# Mutating a minibinder against UmuD

The target is DNA polymerase V subunit UmuD from Flavobacteriales.

Target sequence: MVHFIQVPKFSEELINIPIKTDGEKRFVQFFGDVSAGFPSPAADFVQNNISLDEILLNHPEATYLNRVGGESMYPEYLKGDLLIIRSDIEPRHHDDIVVSVNNSEYTFKRYDAINKQLISLNPKYKNCIQLQDEDVVIILGVVTSLVRNTRK

Starting minibinder sequence: QEEVQVVPLQLARPILRQLRIQARKRGDEEGVRRAERMMEERKEVFYNRDPNEEVSLVITMTEDGFDAKFVSRPLN

The two are predicted to dock like this:
């Protein structure tokens, strides 16, 4: 049976933020431990410059930014978190995804591929969404990173 | 009545993926290939678009499938 597809809007739990792609990259010094690999176990402190755009936004045509506005994925996600979402990645079991079911607004859930369920992580939201074969499930993408401001 | 949906370019990929899934479920191999081709076309449109234009995916749902195309409109 053919189901009509309604273009989802974002729920109040998610604030869509357009990606800007025309700015200059900004590089900062990175003092990470880079394993020396073979024969250089005491690698000199290699100073690498790094751009957050290169880490977080290397697929801009398939990347979305949403800010978390609700509590359904507490405690792993907090209100105010910035989500980096990839639409070009197929969801796997235990991925956290932005998803619409049966013409609902986009919402934020953990995917249980084994039981075909969408799960809220917050214990106050114990009910899950059981997916049926006839459901229209639109996945904006998989959350691959978050950015959290630790200072109020 | 016709069901016409207008989807901003940046939000079109999930919709095209769902169109592919529905086409696959009904055995519409032409619909699957169309959706796959449009997902690739979307990437080229995204990188080559005129910043003074708005690009949308326009979809018409039918009983047997869908028709879809990318449409550019000036922002002014």
């Amino acid at each position: 049976m053919v189901h009509f597809i309604q273009v989802p809007k974002f729920s109040e739990e998610l604030i869509n933020i357009p990606i800007k792609t025309d700015g200059e990259k900004r590089f900062v010094q990175f003092f990470g431990d880079v394993s020396a690999g073979f024969p250089s176990p005491a690698a000199d402190f290699v100073q690498n410059n790094i751009s957050l755009d290169e880490i977080l936004l290397n697929h801009p045509e398939a990347t979305y930014l949403n800010r978390v506005g609700g509590e359904s994925m507490y405690p792993e996600y907090l209100k105010g978190d910035l989500l980096i979402i990839r639409s070009d990645i197929e969801p796997r079991h235990h991925d956290d995804i932005v998803v619409s079911v049966n013409n609902s607004e986009y919402t934020f859930k953990r995917y249980d591929a084994i039981n075909k369920q969408l799960i809220s992580l917050n214990p106050k939201y114990k009910n899950c969404i059981q997916l049926q074969d006839e459901d229209v499930v639109i996945i904006l993408g998989v959350v691959t990173s978050l950015v959290r401001n630790t200072r109020k | 009545q016709e069901e016409v949906q207008v989807v901003p370019l940046q939000l079109a990929r999930p919709i095209l993926r769902q169109l592919r899934i529905q086409a696959r479920k009904r055995g519409d191999e032409e619909g699957v290939r169309r959706a796959e081709r449009m997902m690739e076309e979307r990437k080229e449109v995204f990188y080559n678009r005129d910043p003074n234009e708005e690009v949308s995916l326009v979809i018409t749902m039918t009983e047997d499938g869908f028709d879809a195309k990318f449409v550019s409109r000036p922002l002014n």

All complexes described here are computer models, and every binding outcome is predicted from them rather than measured.

## Helix 1 and its neighbors

Design 1 is R26K/K43R. Binder R26, in helix 1, rests against target V2, and binder K43, in helix 2, lies against target E61. The pair is predicted to be harmless but no help, so the starting sequence remains the parent, the best design so far. R43 forms a salt bridge with E61, K26 finds no lasting partner, and binder P14 loses contact with target I139. The gain and losses may cancel, or each may matter little.

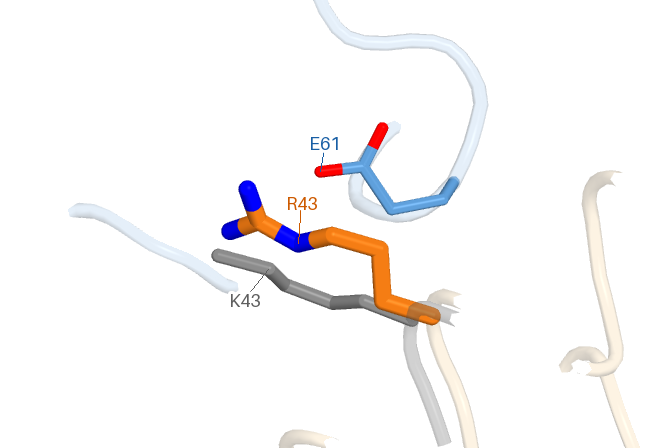
K43R beside target E61, with the old side chain in gray, the new one in orange and the target in blue. In every panel, a dashed line is a polar contact in that particular model; only those that persist from model to model count as bonds in the text.

Design 2 makes one mutation in helix 1, Q18Y, where the glutamine touches target I5, V136 and I138. It is a better predicted binder and becomes the parent. Y18 meets the same residues, while binder R17 gains a salt bridge to target E90 and binder Q22 loses touch with I5. A broad aromatic ring probably covers this hydrophobic patch better than a polar amide does.

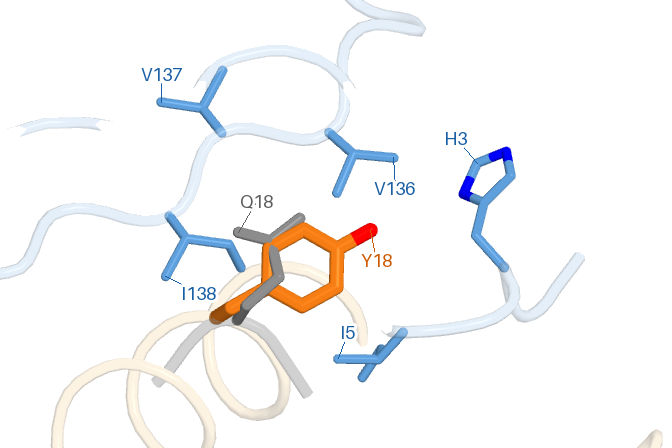
Q18Y among target H3, I5, V136, V137 and I138.

Design 3 is E3L/P14F. Binder E3, in strand 1, leans on target F4, and P14, in helix 1, sits against target L140. The design ranks far lower and is dropped. The binder can no longer be placed reliably on the target, leaving no contacts to interpret. Phenylalanine may be too bulky for the proline's site, but this pair cannot assign the blame.

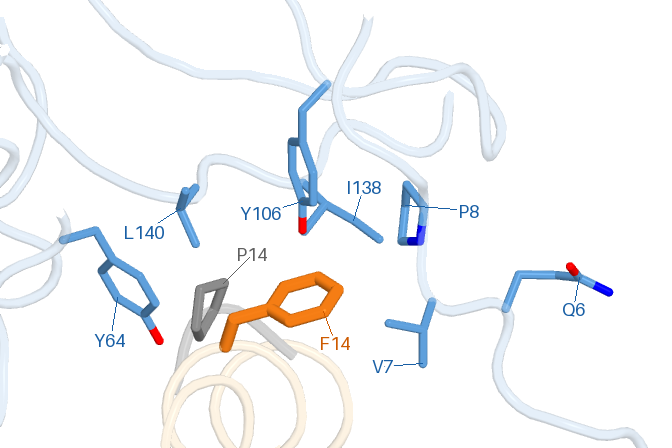
P14F with nearby target residues, including Y64, Y106, I138 and L140.

Design 4, P14N/R17K, replaces the proline beside target L140 and an arginine that hydrogen bonds to the target S87 backbone and pairs with E90. The result is a much poorer predicted binder, and the parent stays. N14 still meets L140 and K17 keeps the S87 bond, but the salt bridge disappears. Binder L11 also leaves target Y64, and binder K25 loses its bond to the target D133 backbone. A polar amide against leucine and the shorter reach of lysine could both contribute.

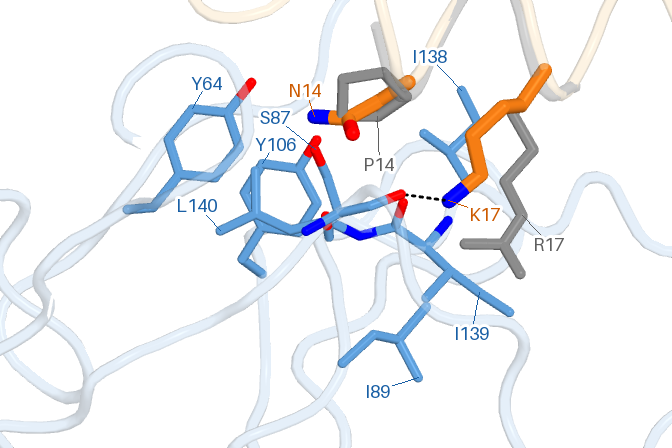
P14N/R17K near target Y64, S87, I89, I139 and L140.

Design 5 combines R13A/K43R. Binder R13, in helix 1, lies along target S87 and D88 and hydrogen bonds to the S87 backbone, while K43 contacts target E61. It is inferior by the score and is set aside. A13 retains only D88, R43 pairs with E61, and the binder shifts: its Q10 trades a backbone hydrogen bond with target Y64 for one with S87. Since K43R was tolerated in design 1, losing R13 as an anchor is the likelier cause, though it is not isolated.

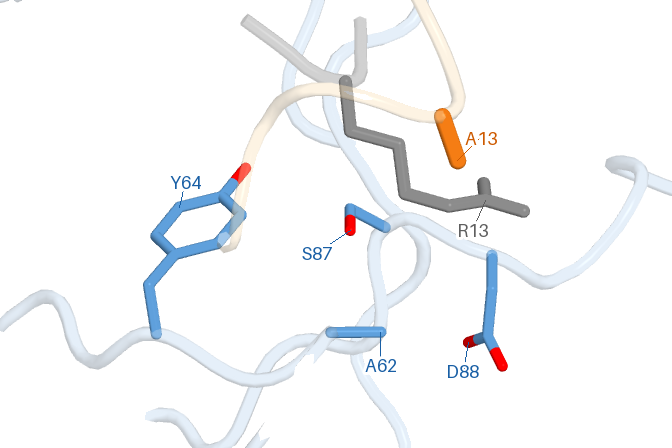
R13A beside target A62, Y64, S87 and D88.

Design 6 places I15V/K25Y in helix 1. I15 nestles against target I5 and I138, and K25 donates a hydrogen bond to the target D133 backbone. Together the mutations are predicted to be harmful, and neither is kept. Both new side chains only graze the old partners; binder P8 gains target V7, and binder L11 loses Y64. Valine, one carbon smaller, may underfill the hydrophobic site, and tyrosine does not reproduce the lysine's bond.

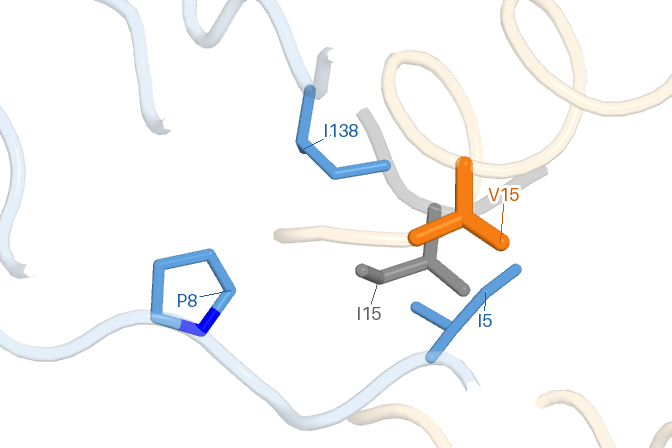
I15V with target I5, P8 and I138.

## Helix 2 and strand 2

Design 7 is F46R/M61V. Binder F46, in helix 2, covers target T21, P60 and E61, and binder M61, in strand 2, reaches target V2 and I5. It ranks lower than the parent and is discarded. R46 keeps only E61 and V61 only V2, while binder Y47 loses its contact with P60 and its hydrogen bond to E61. Reduced nonpolar contact at either site could account for the decline.

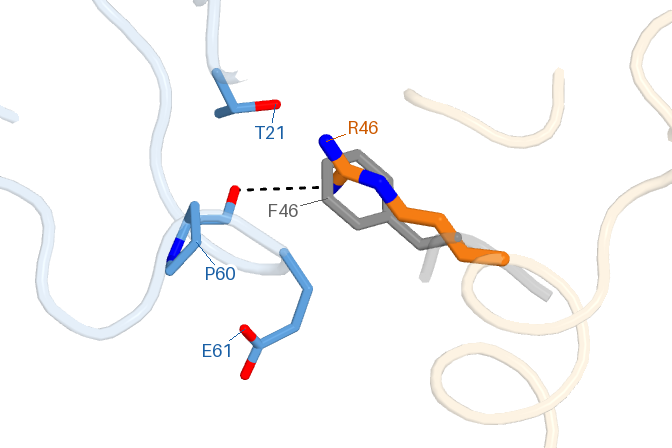
F46R facing target T21, P60 and E61.

## The target-facing side of helix 1, with strand 1

Design 8, P14L/Y18K, alters the proline next to target L140 and the tyrosine over target I5, V136 and I138. It is far inferior by the score, so the parent stands. No dependable binding arrangement emerges. Lysine would bring a charge to a hydrophobic patch and leucine might crowd the proline's site, but both explanations rest on chemistry alone.

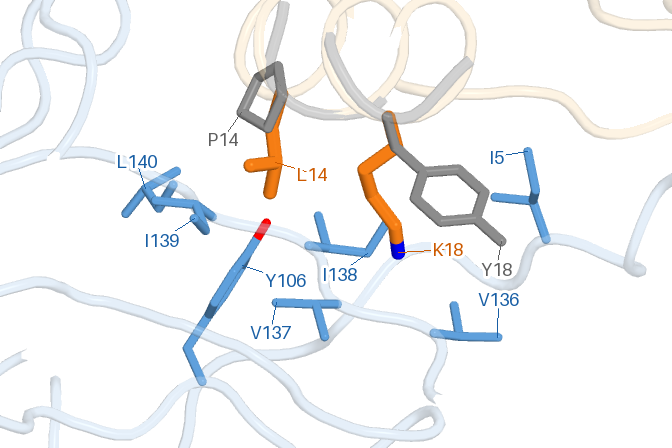
P14L/Y18K laid onto the parent's pose, near target I5, V136, I138 and L140.

Design 9 is I15S/R20H. In the parent, I15 contacts target I5 and I138, and R20, further along helix 1, forms a salt bridge with target E90. The pair is predicted to be very harmful and is rejected. S15 merely brushes target V7, H20 holds no consistent contact, and binder R17 also loses E90. The large drop plausibly reflects losing hydrophobic packing and charge pairing together.

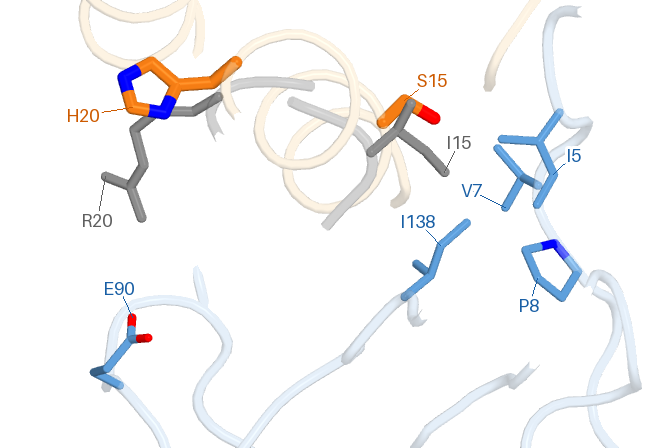
I15S/R20H with target I5, V7, P8, E90 and I138.

Design 10 introduces E3Q/Q10M. Binder E3 touches target F4, while Q10, in helix 1, lies against target Y64 and makes a backbone hydrogen bond to it. This design ranks higher and becomes the parent. M10 keeps the backbone bond without the packing, and Q3 only skims target V2. The contacts do not explain the gain, and neither mutation can be credited alone.

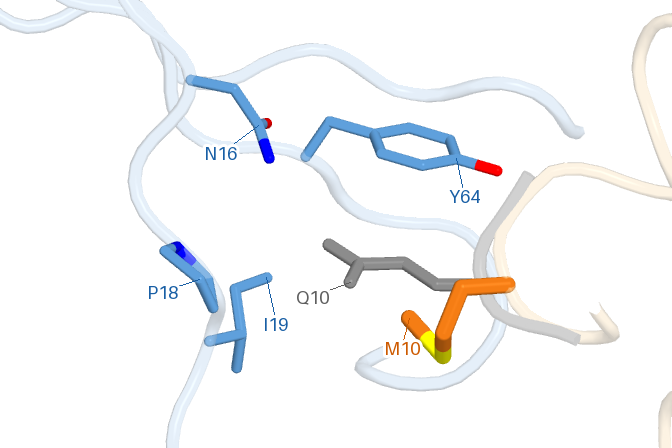
Q10M near target N16, P18, I19 and Y64.

Design 11 is R17M. In this parent, the arginine hydrogen bonds to the backbone of target S87, I89 and I139. The ranking is about level, and R17 stays. M17 makes only glancing contact with target S87 and E90, while binder P14 picks up target Y64. The arginine's bonds therefore look dispensable, which casts more suspicion on P14N in design 4.

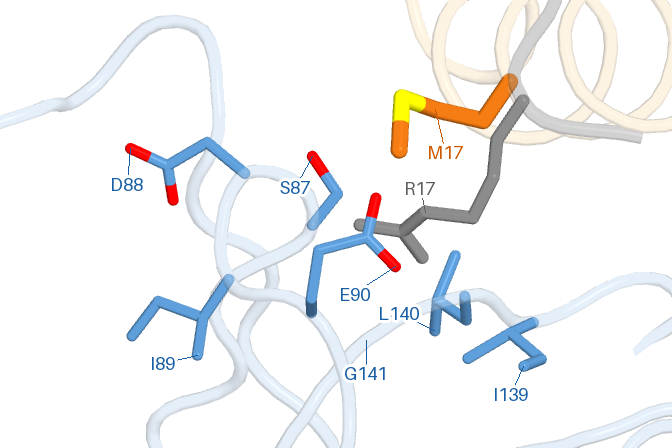
R17M among target S87, I89, E90 and I139.

Design 12 is Q1V/P14K. Binder Q1, at the chain's start, lightly touches target V2, and P14 rests on target L140. It is a far poorer predicted binder and is not kept. The model settles on no trustworthy placement. Because Q1 makes so little contact, a long, charged side chain at position 14 is the more probable cause.

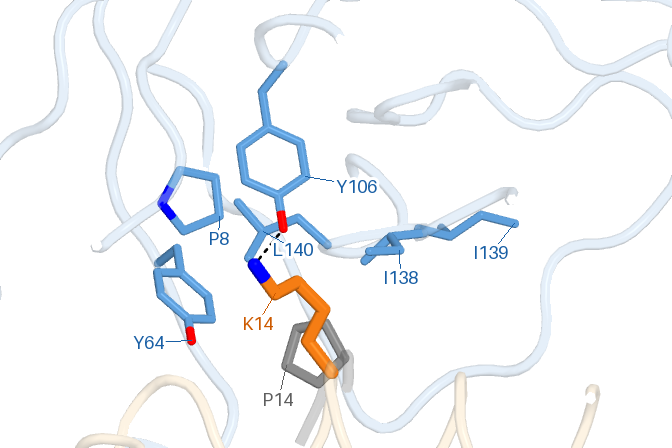
P14K surrounded by target P8, Y64, Y106, I138, I139 and L140.

## Around target E61, L140 and the N-terminal segment

Design 13 makes R42H in helix 2, where the arginine hydrogen bonds to the target E61 backbone. The mutation is predicted to be harmless, though it does not displace the parent. H42 lies against E61 without that bond, suggesting that the bond contributes little or that packing compensates for it.

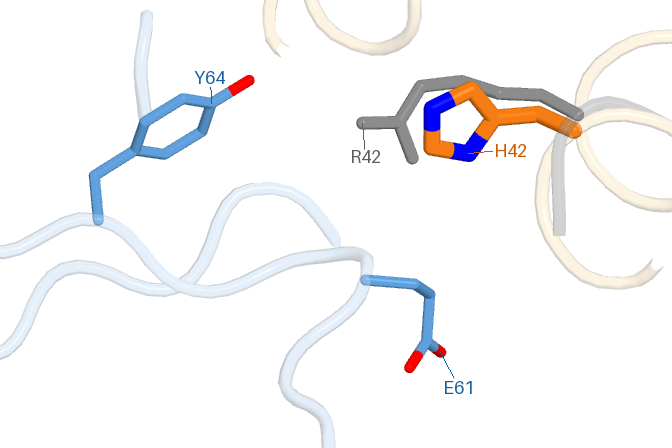
R42H beside target E61 and Y64.

Design 14, P14A, changes only the proline that contacts target L140. It ranks lower, and proline is retained. A14 makes just faint contact with target I138, I139 and L140, although binder M10 gains packing against target Y64. Here the loss is traceable to position 14 itself. As designs with larger or polar replacements also fall, the compact proline ring may fit this surface especially well, or help set the helix's local shape.

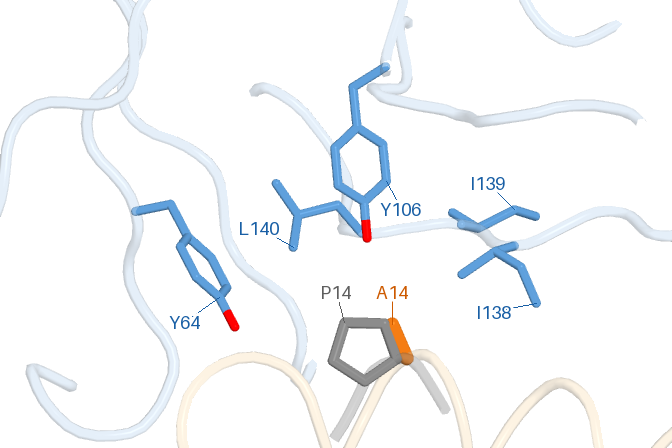
P14A near target Y64, Y106, I138, I139 and L140.

Design 15 is Q3L/L11Q. Binder Q3 scarcely reaches target V2, and L11, in helix 1, contacts target V7 and F10. Superior by the score, it becomes the parent. L3 now sits against target V2 and F4, while Q11 keeps V7 and gives up F10. Leucine's fit to the hydrophobic N-terminal segment is a plausible reason, though the mutations are not separated. L3 also appeared in design 3, so P14F now seems the likelier problem there.

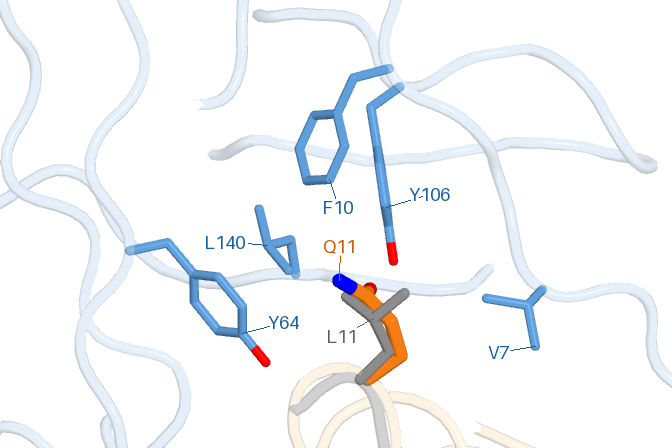
L11Q with target V7, F10, Y64, Y106 and L140.

Design 16, R42Q, again replaces the arginine bonded to the target E61 backbone. It is a comparable predicted binder, and the parent is unchanged. Q42 preserves the bond; elsewhere binder M10 gains contact with target E61 and Y64, while binder R13 and R17 lose backbone bonds to S87 and I89, respectively. With histidine also tolerated, position 42 appears not to need a positive charge.

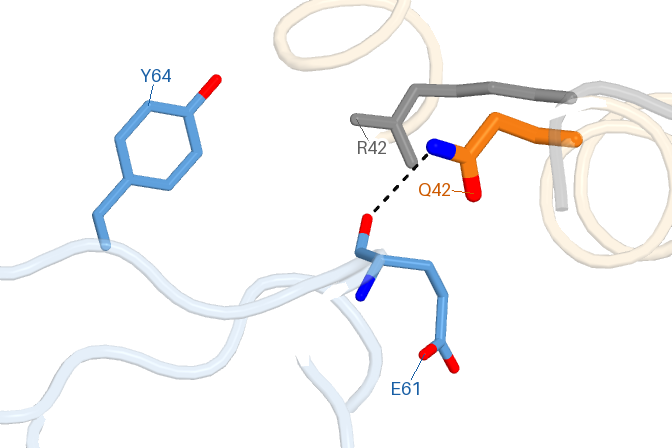
R42Q next to target E61 and Y64.

Design 17 puts K43R/Y47R in helix 2. K43 touches target E61, and Y47 lies over target P60 and E61 and hydrogen bonds to the latter. The combination is predicted to be harmful and is dropped. R43 again forms its salt bridge, but R47 has no stable contact with the target. Given design 1, losing the tyrosine is the likelier cause, and extra positive charge near E61 does not make up for it.

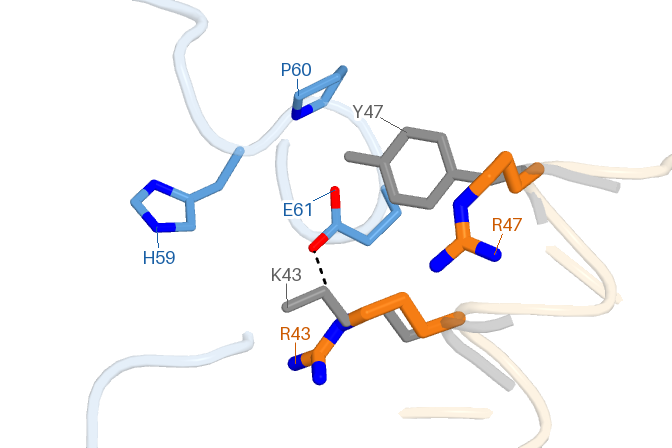
K43R/Y47R facing target H59, P60 and E61.

## The whole interface

The best design overall is design 15, which carries E3L/Q10M/L11Q/Q18Y relative to the start. It ranks far higher than the starting binder, and its interface is predicted with confidence.

Final sequence: QELVQVVPLMQARPILRYLRIQARKRGDEEGVRRAERMMEERKEVFYNRDPNEEVSLVITMTEDGFDAKFVSRPLN

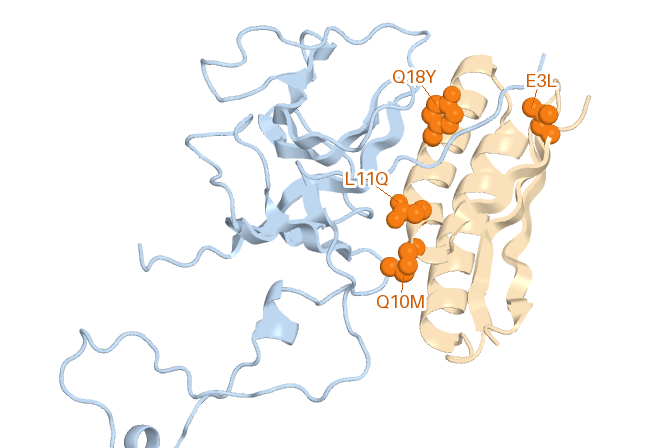
The final complex, with the target in pale blue, the binder in pale orange and side chains that differ from the start as orange spheres.

The predictions favor a binder whose helix 1 closely fits the hydrophobic surface formed by target I5, V136, I138 and L140. That means proline at binder position 14, a full-sized aliphatic residue such as isoleucine at 15, and tyrosine at 18. Single mutations support P14 and Y18, whereas the case for I15 comes from pairs. Paired mutations also favor leucine at 3 against target V2 and F4, alongside M10 and Q11, whose separate contributions are unknown.

Around this core, the models prefer aromatic side chains at binder positions 46 and 47 over target P60 and E61. They also support keeping binder R13 at target S87, R20 at E90 and K25 at D133, although none is changed alone. Binder positions 17 and 42 are more permissive, accepting methionine at the former and histidine or glutamine at the latter.

The changes to avoid, according to these predictions, are replacing P14, shrinking I15, putting polar or charged side chains on the central hydrophobic patch, and exchanging the helix 2 aromatics for arginine. An added salt bridge to target E61 accompanies no improvement in any design that gains it.